# A nanobody against a Larkinella TfoX/Sxy protein, change by change

The surface this nanobody covers is mostly helical. On the target, a TfoX/Sxy family protein from Larkinella, a helix near the C-terminus joins an earlier helix and the loop after it to present a patch of leucine, isoleucine and phenylalanine, with charged side chains around the rim.

Target sequence: MAYNEKLANRVREELASFPTLEEQTKRGGLSFRIDHKLVVHVKDDELMIRCEKEMTDELSGRPGARPYVMKGRQVMKGWLLIDPVGTSRQADLTDWLIITLAATARAKTTRKRAK

Starting nanobody: QVQLVESGGGLVQAGGSLRLSCAVSGRTFSEAQFGWFRQAPGKEREFVAGINLLGTLTYVADSAKGRFTISRDNAKNSVYLQMDSLKPEDTALYYCAASRRLRFIRPFDESNYNYWGQGTQVTVSS

The two are predicted to dock like this:
Amino acid sequence: MAYNEKLANRVREELASFPTLEEQTKRGGLSFRIDHKLVVHVKDDELMIRCEKEMTDELSGRPGARPYVMKGRQVMKGWLLIDPVGTSRQADLTDWLIITLAATARAKTTRKRAK
Amino acid sequence: QVQLVESGGGLVQAGGSLRLSCAVSGRTFSEAQFGWFRQAPGKEREFVAGINLLGTLTYVADSAKGRFTISRDNAKNSVYLQMDSLKPEDTALYYCAASRRLRFIRPFDESNYNYWGQGTQVTVSS
Repeated sequence: MAYNEKLANRVREELASFPTLEEQTKRGGLSFRIDHKLVVHVKDDELMIRCEKEMTDELSGRPGARPYVMKGRQVMKGWLLIDPVGTSRQADLTDWLIITLAATARAKTTRKRAK
Repeated sequence: QVQLVESGGGLVQAGGSLRLSCAVSGRTFSEAQFGWFRQAPGKEREFVAGINLLGTLTYVADSAKGRFTISRDNAKNSVYLQMDSLKPEDTALYYCAASRRLRFIRPFDESNYNYWGQGTQVTVSS
């Protein structure tokens, strides 16, 4: 398993009340989805979460937070990686989960491509 | 700064319907759970209905179950209370309340809500 199970369990417990919660192992980590939208990805000891695009720079100033960078070094506005410093306190983890859920609720659904 | 503004109150005959609205200012709408509370003259404020952050869970007090429905609309940053089959006992000042909370645990507990509106009066006549 390429993800910290204790971190994943903490996320699972906080999200357990959402009736459409789904878990999938992907890319060596654990993805949490609500209404088929990715809200959290756990890989190694890190948390990947969604945020409002315009909040990316501000939120990246918090302890343990940085913008998600795609292969090729492109910054993905609207996504953050959170190190153990940023998740060690339960209150901080809960705060990141509120942020990603709120951002996910406002995110436009990507239309499936017709094939 | 979060502001909650209720509207839609008024005078209605028993058996009638009203829809209350709560307009929410600021960025926190999507991060909050909401509740409706009411206070009749000479009584303590009581819980009516609550809705979680995503709108996927609701809880309605026994006195309103089957008659009242809570909903939220992210596009309008608004929370609604649809009140059907109104009774004189429903006469009260109705408050919208909000809390930045992930878990929908004990939504009937007033201490879980940090932001409150000024209220809108509902009067149900016989």

Residues are numbered sequentially along each chain, without an antibody numbering scheme. The structures and effects described here all come from computation, and none has been measured in the lab.

At the start, the binder's CDR3 loop sets L102 among target residues E14, L15, F18, T94, L97, I98 and L101. On either side, binder R100 and R103 form salt bridges to target D95 and E14, respectively. CDR2 adds L53 and L54 to the hydrophobic patch, while R27, S30 and E31 in CDR1 meet target M55, R106 and I98. Each step below modifies the parent, meaning the best design so far.

## The hydrophobic patch and neighboring CDR1

With F29R, L53M and L102I together, the nanobody is predicted to bind far less tightly than the parent. Binder F29 has no lasting target contact in the parent, but L53 lies against target I98 and L101, and L102 fills the middle of the patch. The variant cannot be placed reliably. Moving the branch point of residue 102 could spoil its fit, though any of these changes could be responsible.

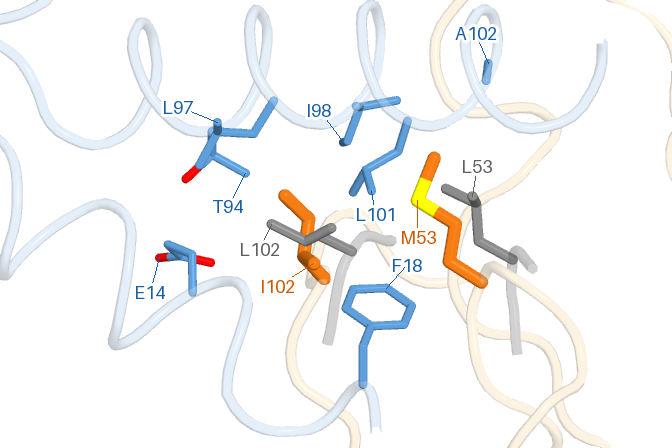
L102I and L53M, with old side chains in gray, new ones in orange, and target residues including F18, I98 and L101 in blue. In every panel, a dashed line is a polar contact in that particular model; only those that persist from model to model count as bonds in the text.

F29W alone is computed to be strongly unfavorable for binding. Although the binder's phenylalanine makes no steady contact with the target, tryptophan leaves the complex without a dependable arrangement. One inference is that F29 supports the shape of CDR1 and a larger ring does not fit there.

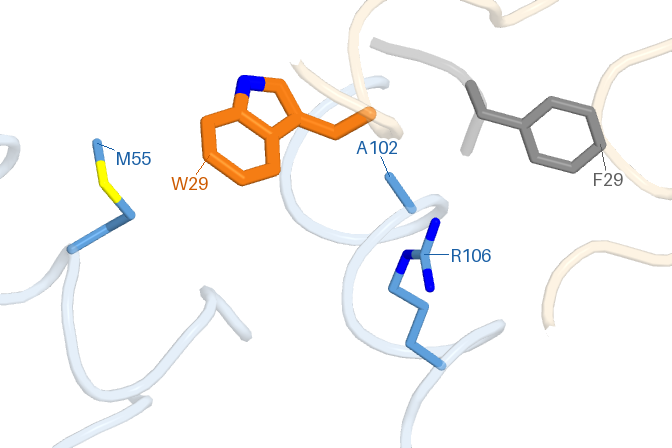
F29W, overlaid on the parent's pose, near target M55, A102 and R106.

If E31G, L54F and R101K are introduced, the predicted verdict is severe impairment. In the parent, binder E31 rests on target I98, R101 grazes that same residue, and L54 meets target F18 and L101. No trustworthy binding geometry emerges afterward. Glycine removes a side chain and loosens the backbone, while phenylalanine adds bulk, but their effects cannot be separated here.

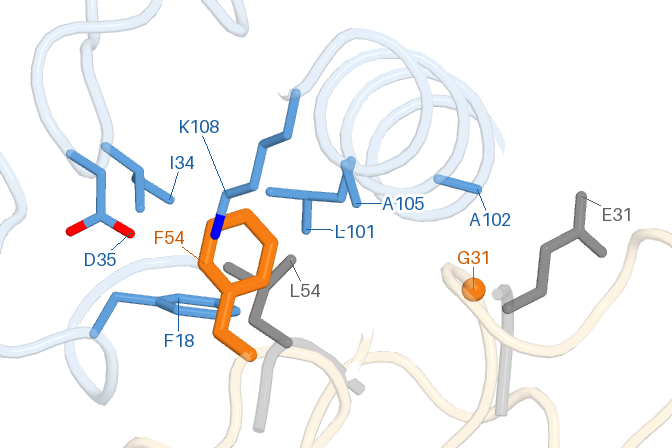
L54F and E31G with target residues including F18, I34, L101 and A102.

Consider L54R, which is expected to worsen binding greatly. The binder's leucine sits against target F18 and L101, whereas the arginine variant finds no convincing placement. The likely problem is that a charged group gives up favorable contact with water and gets little back from such a nonpolar surface.

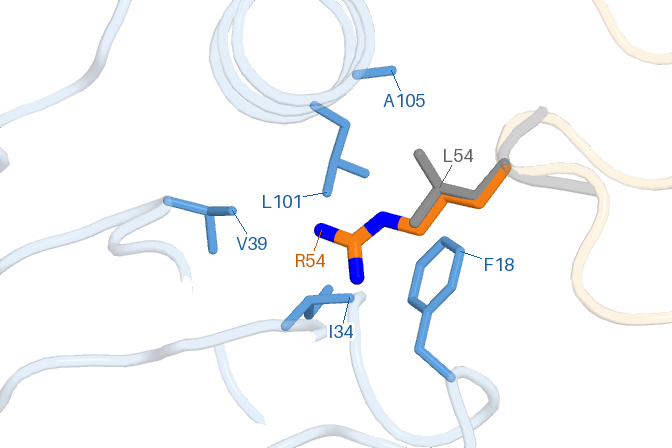
L54R, overlaid on the parent's pose, among target F18, I34, V39, L101 and A105.

The modelled interface after F29M is plausibly much less stable. Again a binder residue with no persistent target contact is replaced, and again the complex becomes uncertain. Since flexible methionine and bulky tryptophan both fare badly, hydrophobicity alone seems insufficient, and the loop may depend on phenylalanine's particular shape.

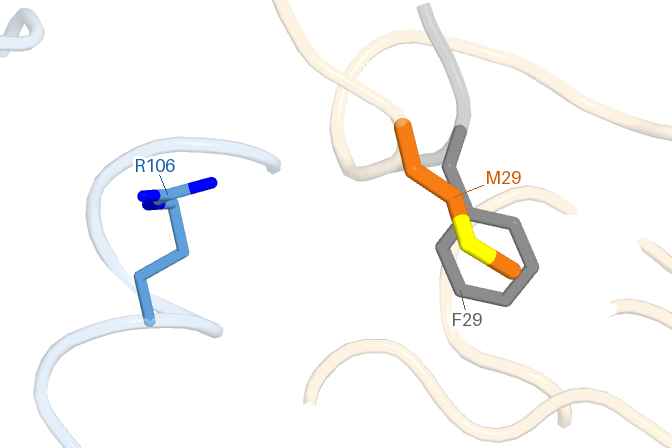
F29M with target R106.

## CDR2 and the target's loop

The T56D variant is predicted to bind more tightly than the parent, and it becomes the new parent. Binder T56 only brushes target F18, P19 and D35, while aspartate settles against P19. That firmer contact may explain the gain. No salt bridge appears, so there is no clear case for crediting the new charge.

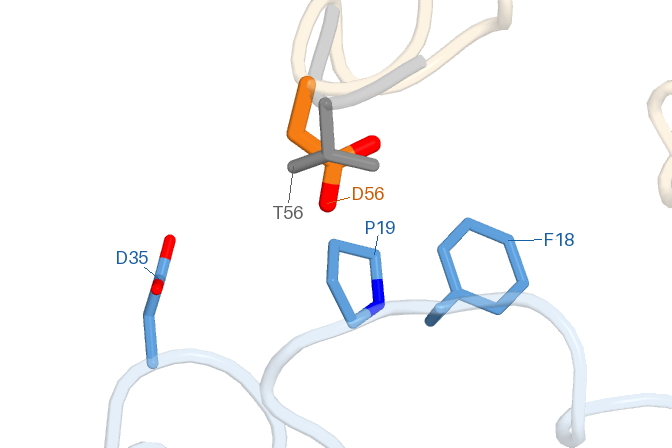
T56D beside target F18, P19 and D35.

The combination of L54F, L57I and L102D is modelled as highly unfavorable for binding. In the parent, binder L54 contacts target F18, I34 and L101, L57 leans on target P19, and L102 occupies the central patch. The variant has no well-defined position on the target. Aspartate at 102 is a natural suspect, since it would put a negative charge among nonpolar groups and near target E14, but it is not tested alone.

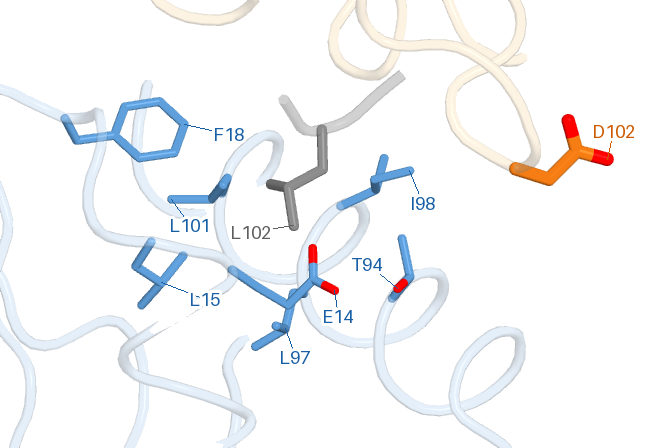
L102D, overlaid on the parent's pose, with target residues including E14, F18, L97 and I98.

## CDR1 along the C-terminal helix

Introduce S30N and D109T, and the computed verdict is a large impairment. Binder residue 30 touches target A102 as either serine or asparagine, and binder residue 109 has no regular target partner in either form. The contacts do not explain the loss.

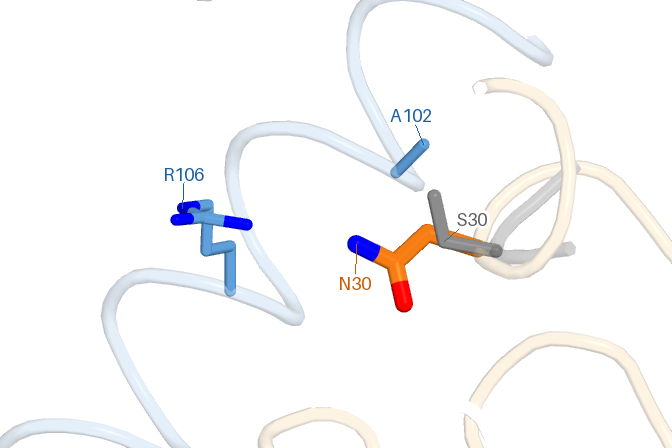
S30N near target A102 and R106.

Take S30I with D56T, a pair that tends to worsen predicted binding. The binder's new isoleucine keeps target A102 and also reaches R106. Meanwhile, restoring threonine at 56 trades the contact with target P19 for a glancing one with F18, and binder R103 loses its salt bridge to target E14. Undoing the earlier gain may account for the decline, which leaves isoleucine's own effect unknown.

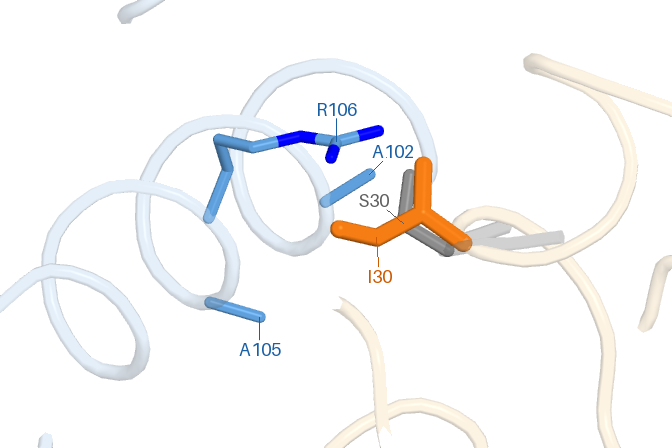
S30I alongside target A102, A105 and R106.

After E31W and L54W, the predicted interface is plausibly far less stable. The parent has binder E31 against target I98 and binder L54 against target F18, I34 and L101, while the variant yields no reliable complex. Tryptophan offers plenty of nonpolar surface, but one or both sites may lack the room for it.

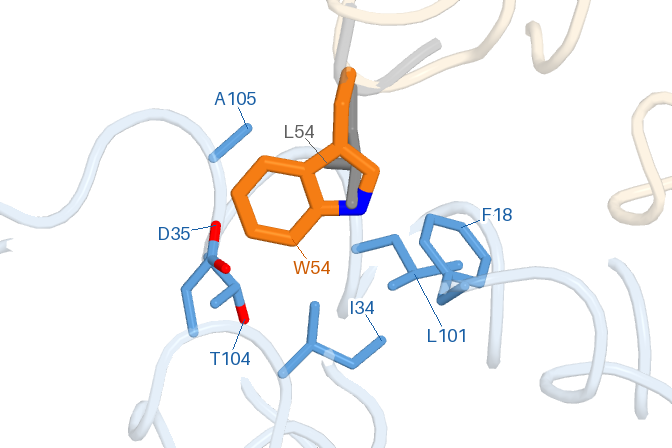
L54W with target residues including F18, I34, L101 and A105.

The variant carrying S30N, A32Y and S99I is expected to bind more tightly than the parent, and all three changes are carried forward. Binder N30 stays against target A102 and adds a hydrogen bond to its backbone, a job that suits an amide side chain. Binder positions 32 and 99 make no sustained target contact before or after, though larger residues there might brace the loops. S30N has now appeared in both a loss and a gain, so the accompanying changes evidently matter.

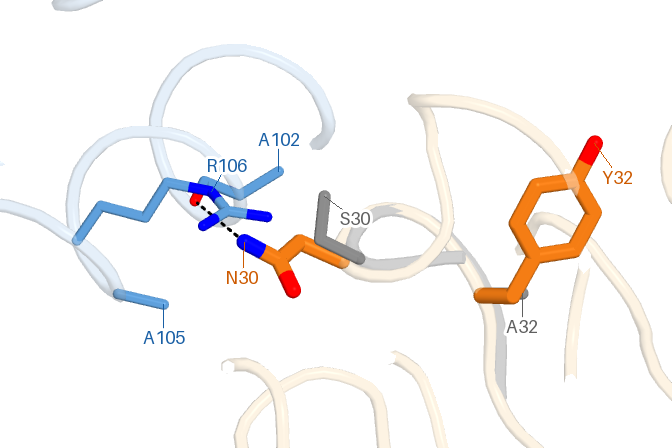
S30N and A32Y with target A102, A105 and R106.

## CDR3 and the rim of the patch

R103K with P107N is predicted to be favorable for binding, and the pair joins the parent. Binder R103 has a salt bridge to target E14 and a hydrogen bond to the backbone of target E13, whereas lysine simply lies against E14. Binder residue 107 holds no steady target contact either way. Giving up polar interactions does not explain a gain, although replacing proline might let CDR3 relax.

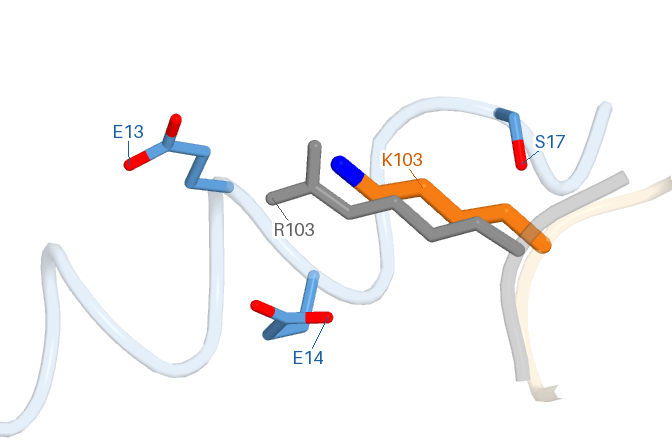
R103K near target E13, E14 and S17.

If N30S, E31T and R101T are made together, the forecast for binding is major impairment. The binder's new residues retain the old partners: 30 meets target A102, 31 meets target I98, and 101 skims I98. Elsewhere, binder L102 gains a backbone hydrogen bond to target S17, while K103 loses touch with target E14. That loss may contribute, but such small rearrangements do not readily explain so large a drop.

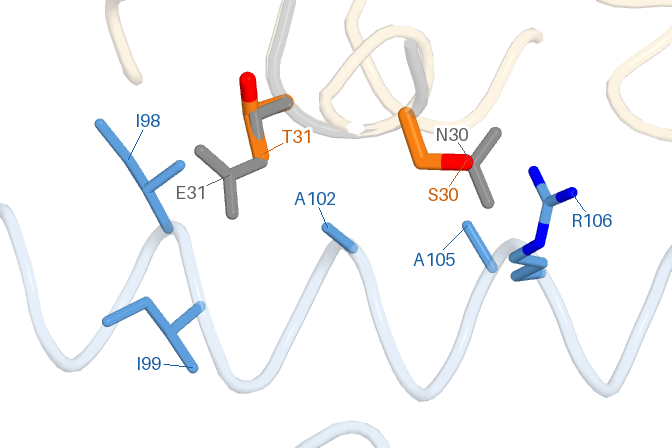
N30S and E31T with target residues including I98, A102 and R106.

Now consider L57V, R101W and L102Y, which together worsen computed binding sharply. The shorter valine lets go of target P19, and tryptophan exchanges a faint touch on target I98 for contact with T94. Binder Y102 keeps the leucine's neighbors and hydrogen-bonds to target E14. In addition, binder N30 reaches target R106 and K103 forms a salt bridge with E14. Added contacts clearly do not guarantee a better design: crowding in the center or the loss at P19 may outweigh them.

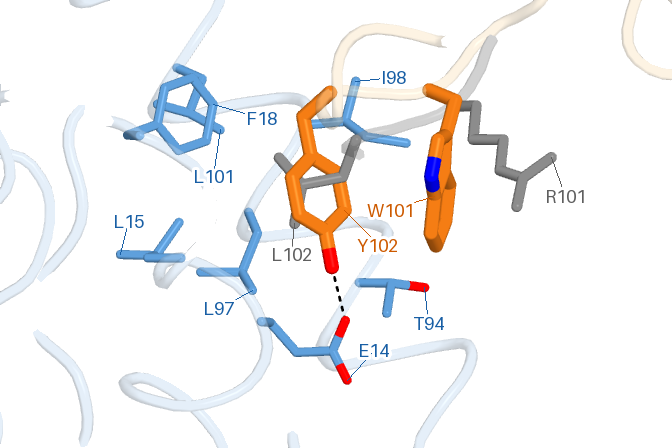
L102Y and R101W among target residues including E14, F18, T94 and I98.

## The loop flanks and their supporting residues

With N30S, E31T and Y32A, the modelled interface is plausibly much less stable. Binder N30 and E31 contact target A102 and I98 in the parent, while Y32 has no consistent target partner. The variant's placement is uncertain. The earlier step containing N30S and E31T kept Y32 and still gave a defined complex, which hints that tyrosine supports the loop, though those variants also differ at binder position 101.

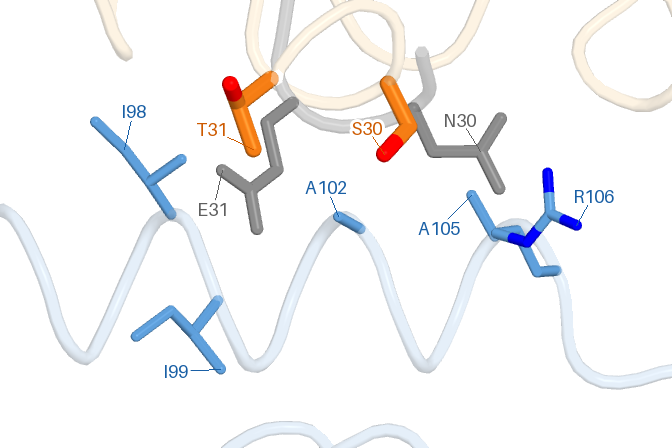
E31T and N30S beside target I98, I99, A102, A105 and R106.

The nanobody with E31D, D56S and L57I is predicted to hold the target far less tightly than the parent does. In that parent, binder E31 contacts target I98, and L57 rests on target P19, which D56 now only grazes. No credible arrangement is found for the variant. E31D and L57I look conservative, but they alter reach and branching, and D56S removes a previously helpful residue. Any of these could matter.

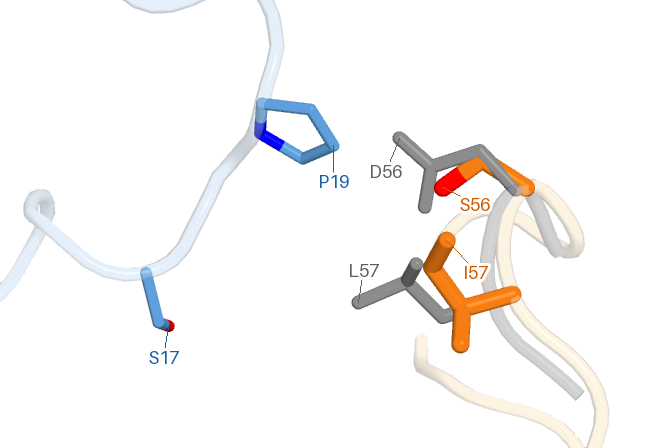
L57I and D56S, overlaid on the parent's pose, near target S17 and P19.

F104L with E110P is computed to be unfavorable for binding. Neither binder position engages the target steadily before or after, so the contacts offer no explanation. Losing an aromatic ring or restricting the backbone with proline could alter the shape of CDR3.

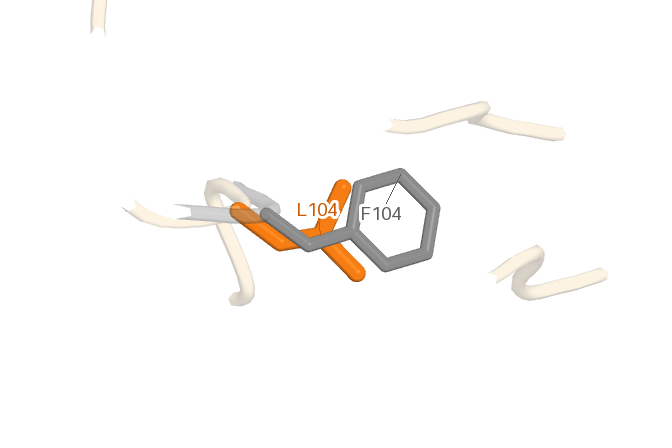
F104L, with no target residue close enough to be drawn.

When Q33I and D109T are introduced, the expected result is a large impairment of binding. Neither the old nor the new binder residues make lasting target contacts, yet the nanobody shifts on the target, suggesting an indirect structural effect. Both steps containing D109T fare very poorly, which casts suspicion on it without isolating it.

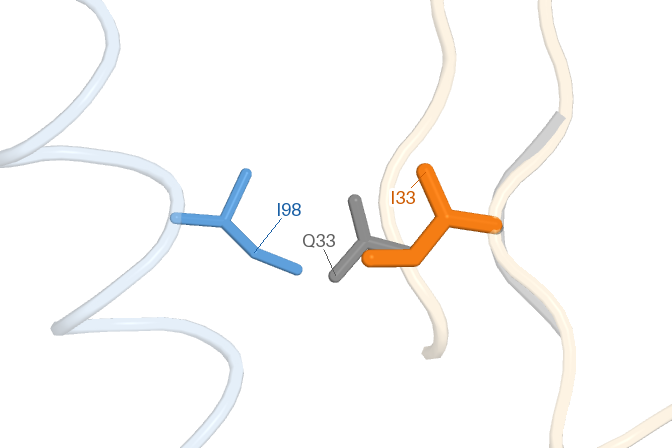
Q33I near target I98, with the parent overlaid on the variant's pose.

## What this surface wants from a binder

The best design overall carries S30N, A32Y, T56D, S99I, R103K and P107N. It is predicted to bind far better than the starting nanobody, and its interface is modelled with confidence.

Final nanobody: QVQLVESGGGLVQAGGSLRLSCAVSGRTFNEYQFGWFRQAPGKEREFVAGINLLGDLTYVADSAKGRFTISRDNAKNSVYLQMDSLKPEDTALYYCAAIRRLKFIRNFDESNYNYWGQGTQVTVSS

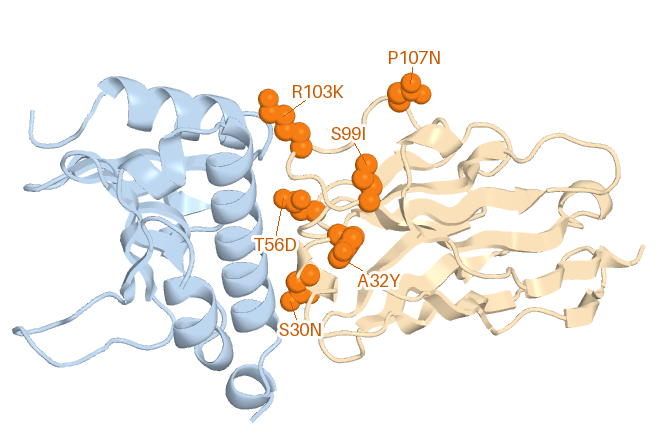
The whole final complex, with the target in pale blue, the binder in pale orange and side chains that differ from the start as orange spheres.

The predictions favor a center made of leucines. Binder L102 sits among target E14, F18, T94, L97, I98 and L101, while L53, L54 and L57 cover target L101, F18 and P19, respectively. Every variant that replaces one of these leucines fares much worse, although only L54R is tested alone. Charged groups and large rings look like especially poor bets at binder positions 54 and 102.

Around that center, the favored design has a polar rim. Binder R100 pairs with target D95 and, like E31, lies against target I98. Binder N30 meets target A102, K103 meets target E14, and framework residue N74 touches target T109. Aspartate at binder position 56, near target P19, is the only change shown to improve predicted binding by itself, even though its contact later fades.

Behind the interface, the predictions favor keeping binder F29 and, less certainly, D109, along with Y32, I99 and N107, whose individual contributions are unknown. Residues like these should not be treated as free to change just because they lack a target contact, since they may hold the loops in the shape that fits the patch.